# Tuning a nanobody against a ribosome-associated heat shock protein

The starting design was a nanobody (VHH) set against helix, strand and loop residues of a Synergistales ribosome-associated heat shock protein implicated in recycling the 50S subunit. All structures and binding outcomes here were computed, not measured.

Target sequence: MRLDKYLKLSCLVKRRSVAAEMIDAGAVRLNGRPVKPASDVSDGDIVSVAFPFRLVEARVISSDERALRRGEPAAEIVAERRLDPEKNPWDDQAESLQGGHK

Starting nanobody: QVQLVETGGGLVQPGGSLRLSCTASGFTFDDYAMNWVRQAPGKGLEWLSGIDDSGTNTYYADSVKGRFTISRDNAKNTLYLQMNSLQPDDTAVYFCAKISFGLFGMSPGNPNVIWGQGTQVTVSS

Co-folded model of the target and the binder:
Amino acid sequence: MRLDKYLKLSCLVKRRSVAAEMIDAGAVRLNGRPVKPASDVSDGDIVSVAFPFRLVEARVISSDERALRRGEPAAEIVAERRLDPEKNPWDDQAESLQGGHK
Amino acid sequence: QVQLVETGGGLVQPGGSLRLSCTASGFTFDDYAMNWVRQAPGKGLEWLSGIDDSGTNTYYADSVKGRFTISRDNAKNTLYLQMNSLQPDDTAVYFCAKISFGLFGMSPGNPNVIWGQGTQVTVSS
Repeated sequence: MRLDKYLKLSCLVKRRSVAAEMIDAGAVRLNGRPVKPASDVSDGDIVSVAFPFRLVEARVISSDERALRRGEPAAEIVAERRLDPEKNPWDDQAESLQGGHK
Repeated sequence: QVQLVETGGGLVQPGGSLRLSCTASGFTFDDYAMNWVRQAPGKGLEWLSGIDDSGTNTYYADSVKGRFTISRDNAKNTLYLQMNSLQPDDTAVYFCAKISFGLFGMSPGNPNVIWGQGTQVTVSS
């Protein structure tokens, strides 16, 4: 499934156009990597969404459009933390991956 | 076309108050978090405050917490900043901003960042 469609169908983002804007602005990562709106999402992927004031990380439970439209669970929230809007959220995440907690 | 217009700036004495307004047009205002930033003479941009799309959650830089209050009226497409206990260090041009995420990594011409023209606030005795 396209990432922008997944973000909307999972209700992680309110509108698909907003999801596309966030991805283009670099506010979304997939398995810790930069992405495009057309990037494919698979079950078990980790989607990281940097909202203006918080970071949400979710495990993809289902990337099947029919399942999501039936109301099956799309995502499990695995982490959530407050962001400093003046700091790059991925520097904190990258530092955590490289050297532990900040 | 997307447009943000800041008003309400002016000259005030130390300890004074001002209320800034930002009127938005050309986009669905209640879909986006909104921000106030400022630029003091010869300084970079400083993020001050943010508010989520519904207005339920508000956020403040430590430098303004307790003195400034952000709010929004989604029916009027308007963002507000109430500034109390103003000091000379608060002298700056104040901008409202529509951004998809925080100010980090911003560059001139980023299409996902919309700024107003700014409003001057001068705090002087």

Numbering is sequential along each chain, with no antibody scheme, and residues belong to the nanobody unless marked as the target's.

Asp31 and Asp53 formed salt bridges with the target's basic Lys14/Arg15 patch, while Tyr32 lay against target Val18 and hydrogen-bonded to target Glu21. Trp47 and Tyr59 met target Phe53. In CDR3, Phe101 covered target Ala25 to Ala27, Phe104 lay along target Lys87 to Pro89, and the backbones of Leu103 and Phe104 hydrogen-bonded to target Pro85.

## Leu103 to Ile

With Leu103 to Ile introduced, the prediction was no change in binding. Ile rested on target Pro85 without Leu's backbone hydrogen bond, while Gly102 gained one to target Phe51, perhaps compensating.

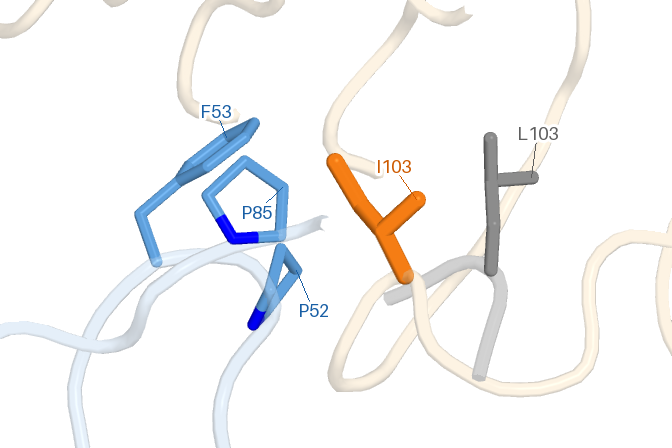
Leu103 to Ile, with the old side chain gray, the new one orange, and target Pro52, Phe53 and Pro85 blue. Dashes in these pictures mark polar contacts in a single prediction; a bond that most other predictions lack is treated as absent in the text.

## Ser54 to Asp, Ser107 to Gly, Asn112 to Arg

In the modelled complex, this triple variant bound about as favorably as the working design, still the starting sequence. Positions 54 and 107 had no lasting contact before or after. Arg112 added a hydrogen bond to the backbone of target Asp24, but Leu103 lost its bond to target Pro85.

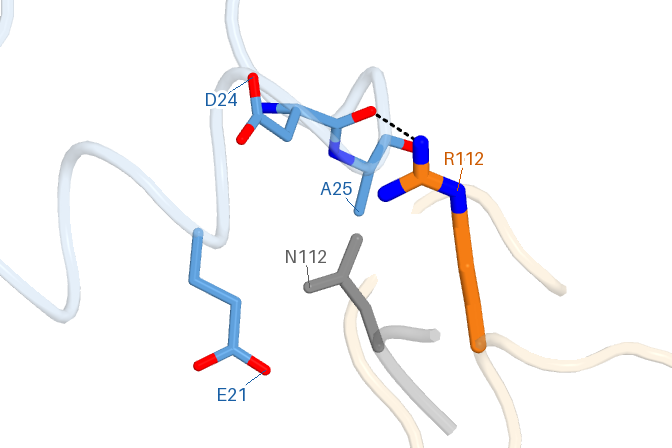
Asn112 to Arg beside target Glu21, Asp24 and Ala25.

## Asp31 to Gln, Tyr59 to Ile, Leu103 to Met

Together, these substitutions were predicted to disfavor complex formation. They removed the charge paired with target Lys14 and Arg15 and a ring lying against target Phe53. No reliable binding geometry emerged, so the cause remained unclear.

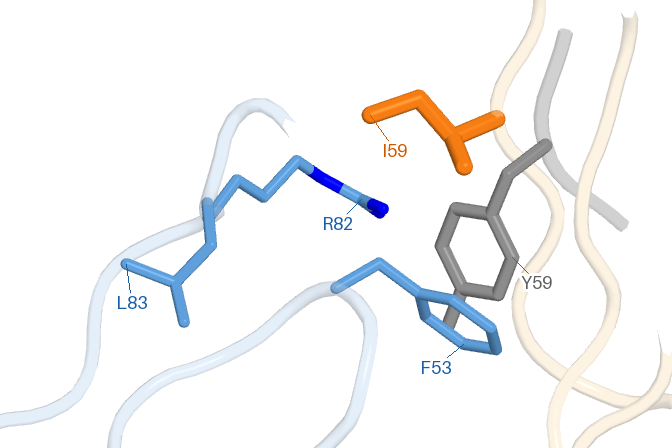
Tyr59 to Ile near target Phe53, Arg82 and Leu83.

## Tyr59 to Phe, Gly102 to Arg, Phe104 to Met

For this combination, predicted binding deteriorated relative to the working design. The variant could not be placed with confidence. Arg may have crowded the space near target Pro52 and Pro85, or Met may have fitted the target's Lys87 to Pro89 loop poorly.

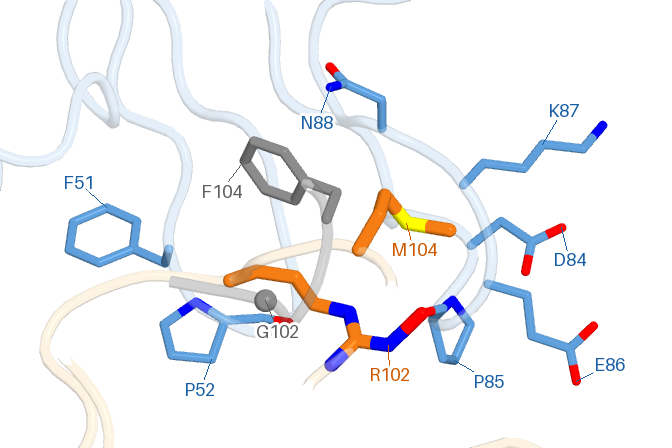
Gly102 to Arg and Phe104 to Met near target Pro52 and Asp84 to Asn88.

## Asn112 to Phe

For the Asn112 to Phe variant, computed binding strength held about level. The ring reached target Asp24 as well as Ala25, and the nanobody shifted. Gly102 gained backbone hydrogen bonds to target Ala50 and Phe51, while Leu103 lost its own.

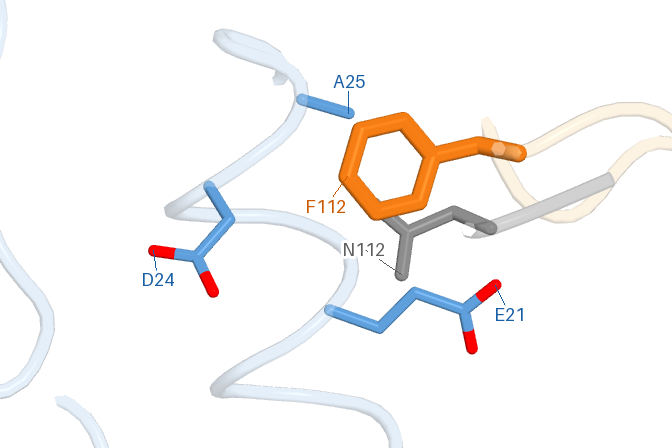
Asn112 to Phe beside target Glu21, Asp24 and Ala25.

## Asn35 to His

With Asn35 to His in place, the modelled target was engaged about as well as before. His settled against target Phe53, which Asn had only grazed, while Phe101 lost touch with target Gly26.

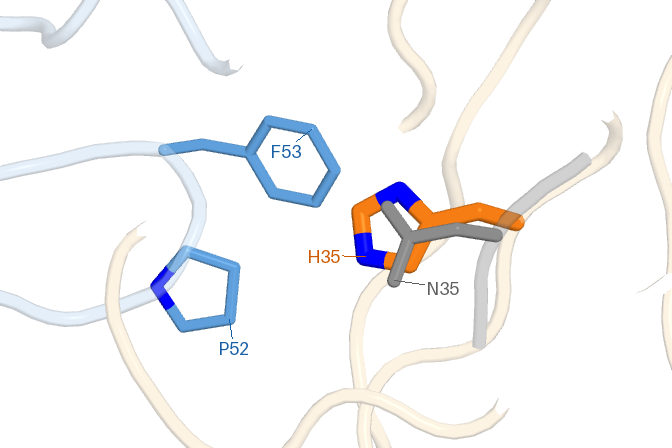
Asn35 to His near target Pro52 and Phe53.

## Phe101 to Met, Phe104 to Asp, Asn112 to Lys

When these substitutions were introduced, the predicted verdict was impaired binding. There was no dependable pose to inspect. Losing the rings that covered target Ala25 to Ala27 and Lys87 to Pro89 was a plausible cause, though no substitution was isolated.

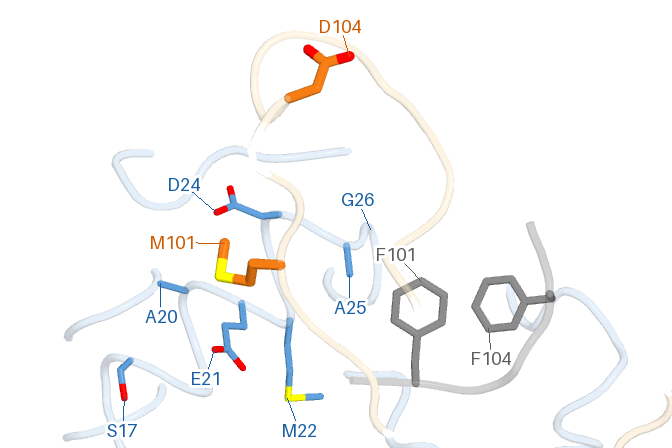
Phe101 to Met and Phe104 to Asp, overlaid on the earlier pose, with target Glu21, Met22 and Asp24 to Gly26.

## Asp30 to Ser, Asn112 to Arg, Val113 to Ile

This variant was modelled to bind about as favorably as the working design. Arg112 formed a salt bridge with target Asp24, possibly offset by hydrogen bonds lost at positions 30, 32 and 103. Position 113 still made no stable contact.

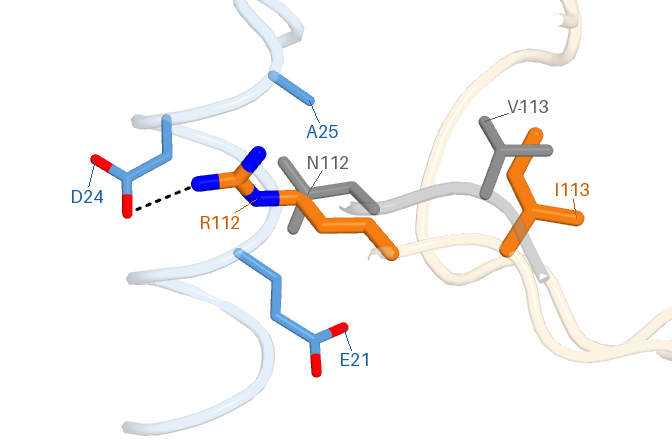
Asn112 to Arg and Val113 to Ile with target Glu21, Asp24 and Ala25.

## Gly102 to Ala

Gly102 to Ala was predicted to leave complex formation essentially unaffected. Where Gly had made little contact, Ala touched target Pro89 and formed a backbone hydrogen bond with target Ala50. Leu103 lost its bond to target Pro85, suggesting another even trade.

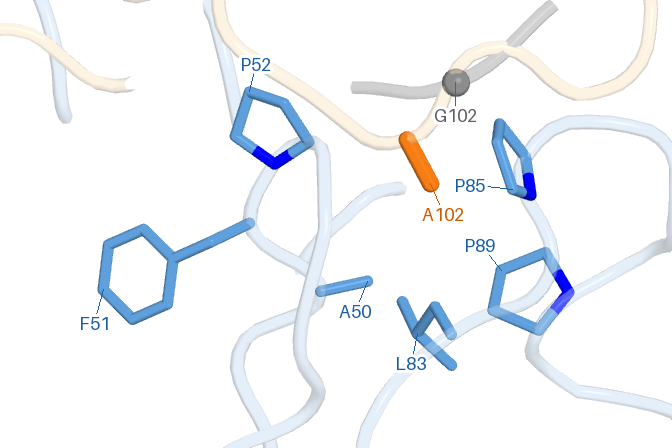
Gly102 to Ala among target Ala50, Pro52, Pro85 and Pro89.

## Ile99 to Thr

With Ile99 to Thr, predicted binding improved greatly, and this variant became the working design. Both residues only brushed target Pro52, so direct contact did not explain the gain. Elsewhere, Ala33 reached target Phe53 and Phe101 reached target Ala50, suggesting that the smaller side chain let the loops settle closer.

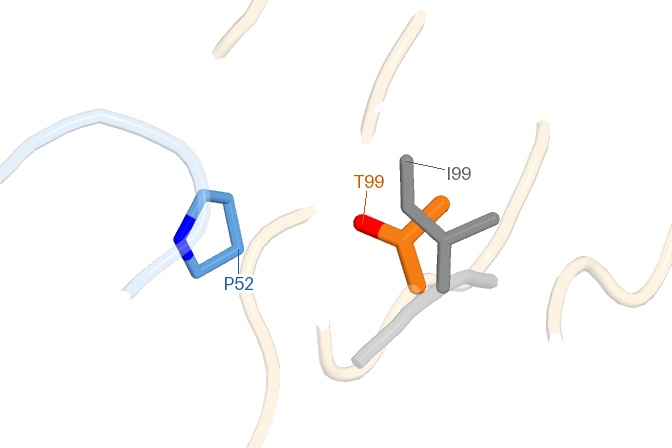
Ile99 to Thr near target Pro52.

## Asp31 to Glu, Thr99 to Ser, Phe101 to Trp

For this variant, computed binding strength shrank sharply. Glu31 kept the salt bridge to target Arg15 but left target Val18, and Ser99 remained marginal. Phe101 had spanned target Ala25 to Ala27, Ala50 and Pro89, of which Trp kept only Ala25. The larger ring may not have fitted, though it was not tested alone.

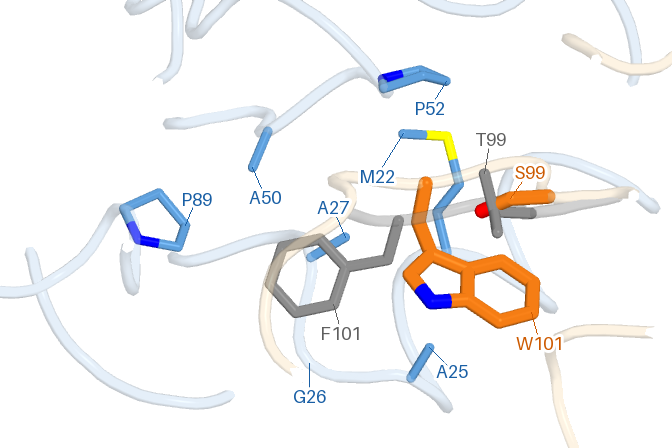
Phe101 to Trp and Thr99 to Ser near target Ala25 to Ala27, Ala50, Pro52 and Pro89.

## Lys98 to His, Phe101 to Leu, Asn112 to Arg

With these substitutions in place, predicted engagement was far worse than for the working design. Leu101 also retained only target Ala25, and His98 lost Lys's faint contact with target Glu21. A salt bridge from Arg112 to target Asp24 did not rescue the combination.

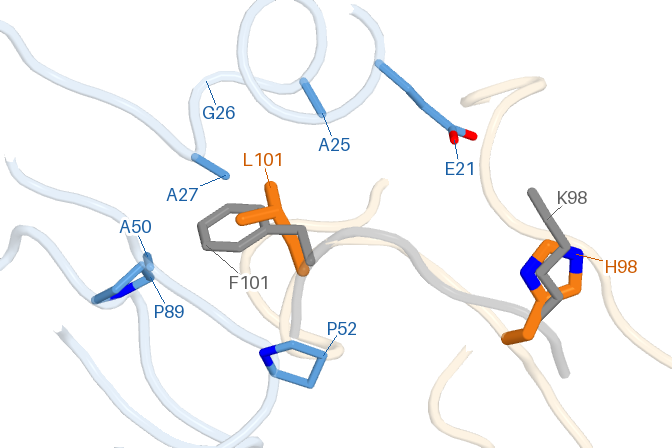
Phe101 to Leu and Lys98 to His near target Glu21, Ala25 to Ala27 and Ala50.

## Ser100 to Val

Introducing Ser100 to Val brought a large predicted improvement, and it joined Thr99 in the working design. Ser had hydrogen-bonded to target Glu21, whereas Val nestled against target Glu21 and Met22. Burying nonpolar surface on this helix was apparently worth more than the hydrogen bond.

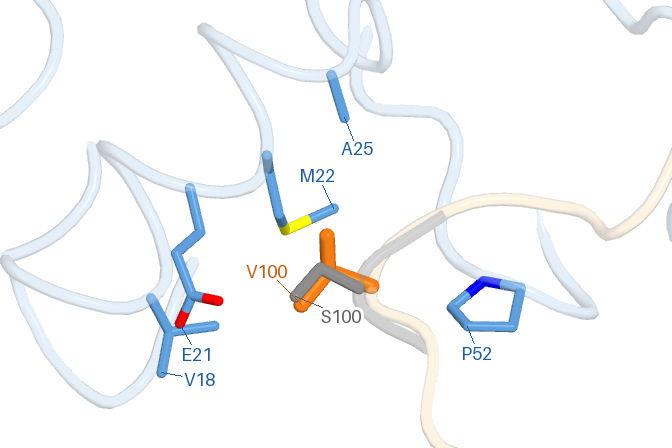
Ser100 to Val beside target Val18, Glu21, Met22 and Ala25.

## Tyr32 to Lys

In the modelled complex, the Tyr32 to Lys variant bound far less favorably than the working design. Despite its complementary charge, Lys hardly reached target Glu21 or Val18, replacing neither the ring's packing nor its hydrogen bond. Asp30 and Asp31 also lost contacts with target Lys14 and Arg15, respectively.

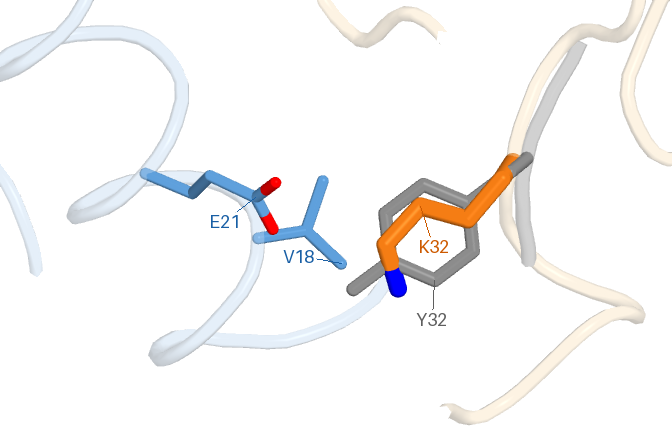
Tyr32 to Lys beside target Val18 and Glu21.

## Val100 to Thr

Val100 to Thr was predicted to disfavor complex formation. Thr has nearly the same shape and still touched target Glu21 and Met22, so the likely cost was a hydroxyl where a methyl had suited the surface.

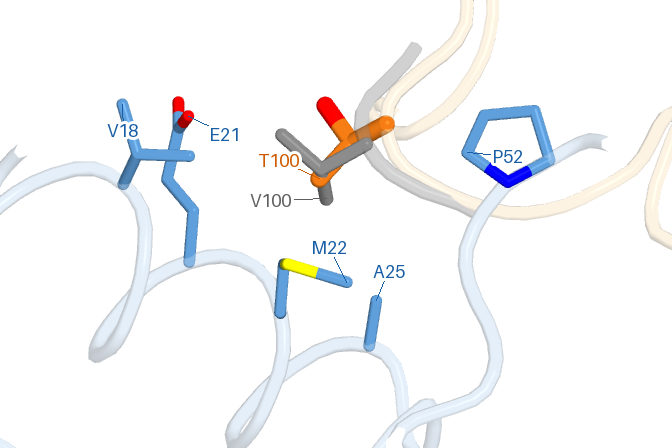
Val100 to Thr beside target Val18, Glu21, Met22 and Ala25.

## Tyr59 to Trp, Phe104 to Tyr, Asn112 to Ile

For this combination, predicted binding deteriorated greatly relative to the working design. Trp59 still met target Phe53 and Arg82, Tyr104 target Pro85 to Pro89, and Ile112 target Ala25. The contacts therefore did not explain the loss.

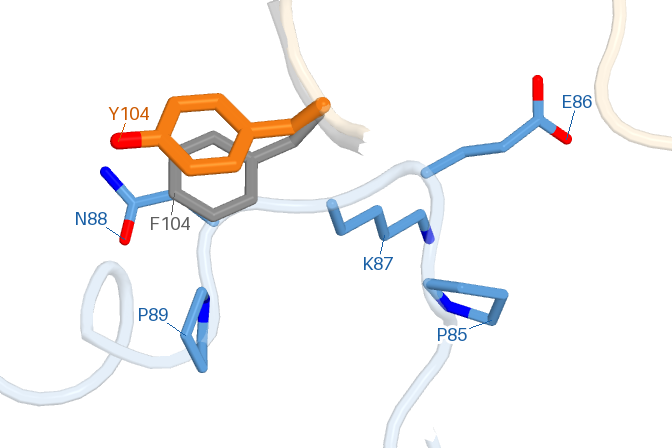
Phe104 to Tyr along target Pro85 to Pro89.

## Met106 to Ala, Asn112 to His, Val113 to Ile

For this variant, computed binding strength grew, and all three substitutions entered the working design. His112 kept target Ala25 and added packing against target Asp24 plus a hydrogen bond to its backbone. Ala106 gave up a glancing contact with target Glu86, and Ile113 had no steady partner. His112 made the visible gain in contact, but the credit could not be separated.

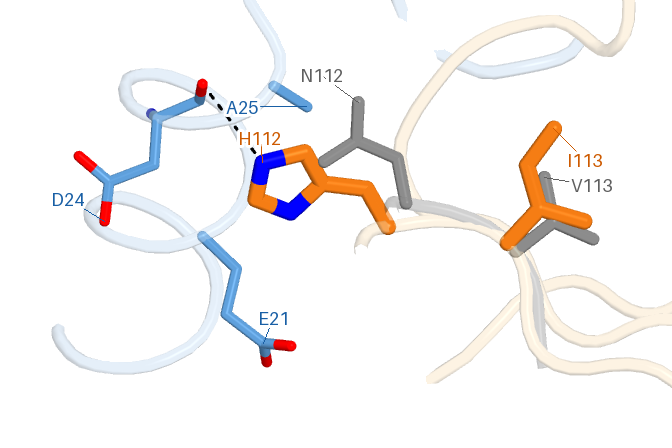
Asn112 to His and Val113 to Ile with target Glu21, Asp24 and Ala25.

## Phe104 to Leu

With Phe104 to Leu in place, the target was predicted to be engaged worse than by the working design. Leu kept target Lys87 and Asn88 but lost target Glu86, Pro89 and the backbone bond to Pro85. The broader ring probably helped seat this stretch of CDR3.

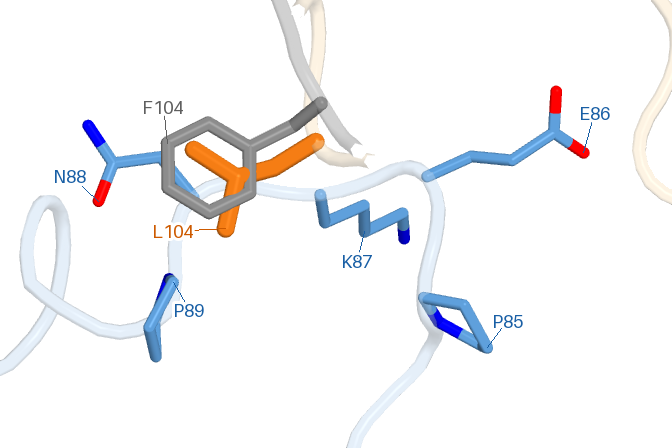
Phe104 to Leu along target Pro85 to Pro89.

## Asp31 to Phe

For the Asp31 to Phe variant, predicted binding strength stayed about the same, and the working design kept Asp. Phe lost the salt bridge but lay against target Arg15 and Val18, so packing may have made up for charge.

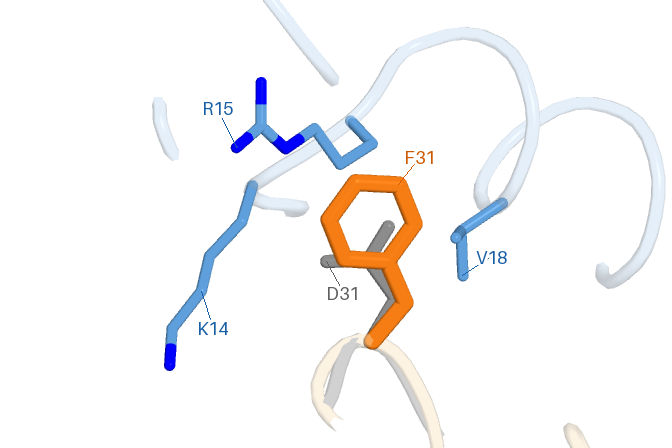
Asp31 to Phe beside target Lys14, Arg15 and Val18.

## The resulting design and what the target wants

The best design carried Ile99 to Thr, Ser100 to Val, Met106 to Ala, Asn112 to His and Val113 to Ile. It was predicted to bind far better than the start, with a confidently modelled interface.

Final sequence: QVQLVETGGGLVQPGGSLRLSCTASGFTFDDYAMNWVRQAPGKGLEWLSGIDDSGTNTYYADSVKGRFTISRDNAKNTLYLQMNSLQPDDTAVYFCAKTVFGLFGASPGNPHIIWGQGTQVTVSS

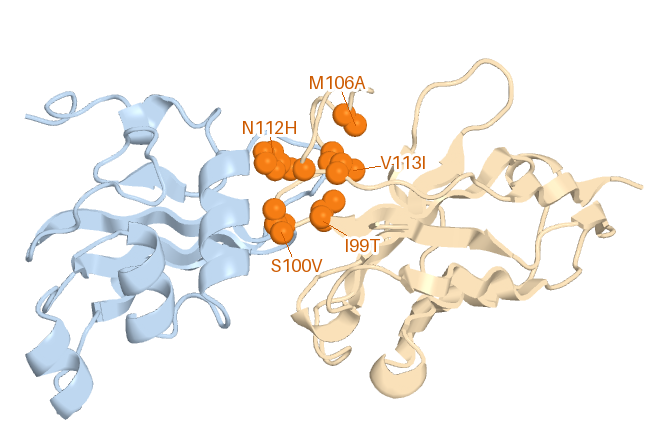
The final complex, with the target pale blue, the nanobody pale orange and side chains changed from the start as orange spheres.

The predictions favored a closely fitted CDR3: Thr at 99, nonpolar Val100 against target Glu21 and Met22, Phe101 reaching from target Ala25 to Ala50, Pro89 and Trp90, and Phe104 along the target's Pro85 loop. Around it, they favored Tyr32 at target Val18 and Glu21 and, within a combination, His112 at target Asp24. Trp47 and Tyr59 covered target Phe53, while Asp53 and Lys98 paired with target Lys14 and Glu21, though none of those four was varied alone.

Positions 31, 35, 102, 103 and 112 each tolerated a single substitution. The predictions argued against hydroxyl side chains at 100, Lys at 32 and Leu at 104. Every variant that replaced Phe101 or Phe104 fared worse, even with another aromatic, although most carried other substitutions too.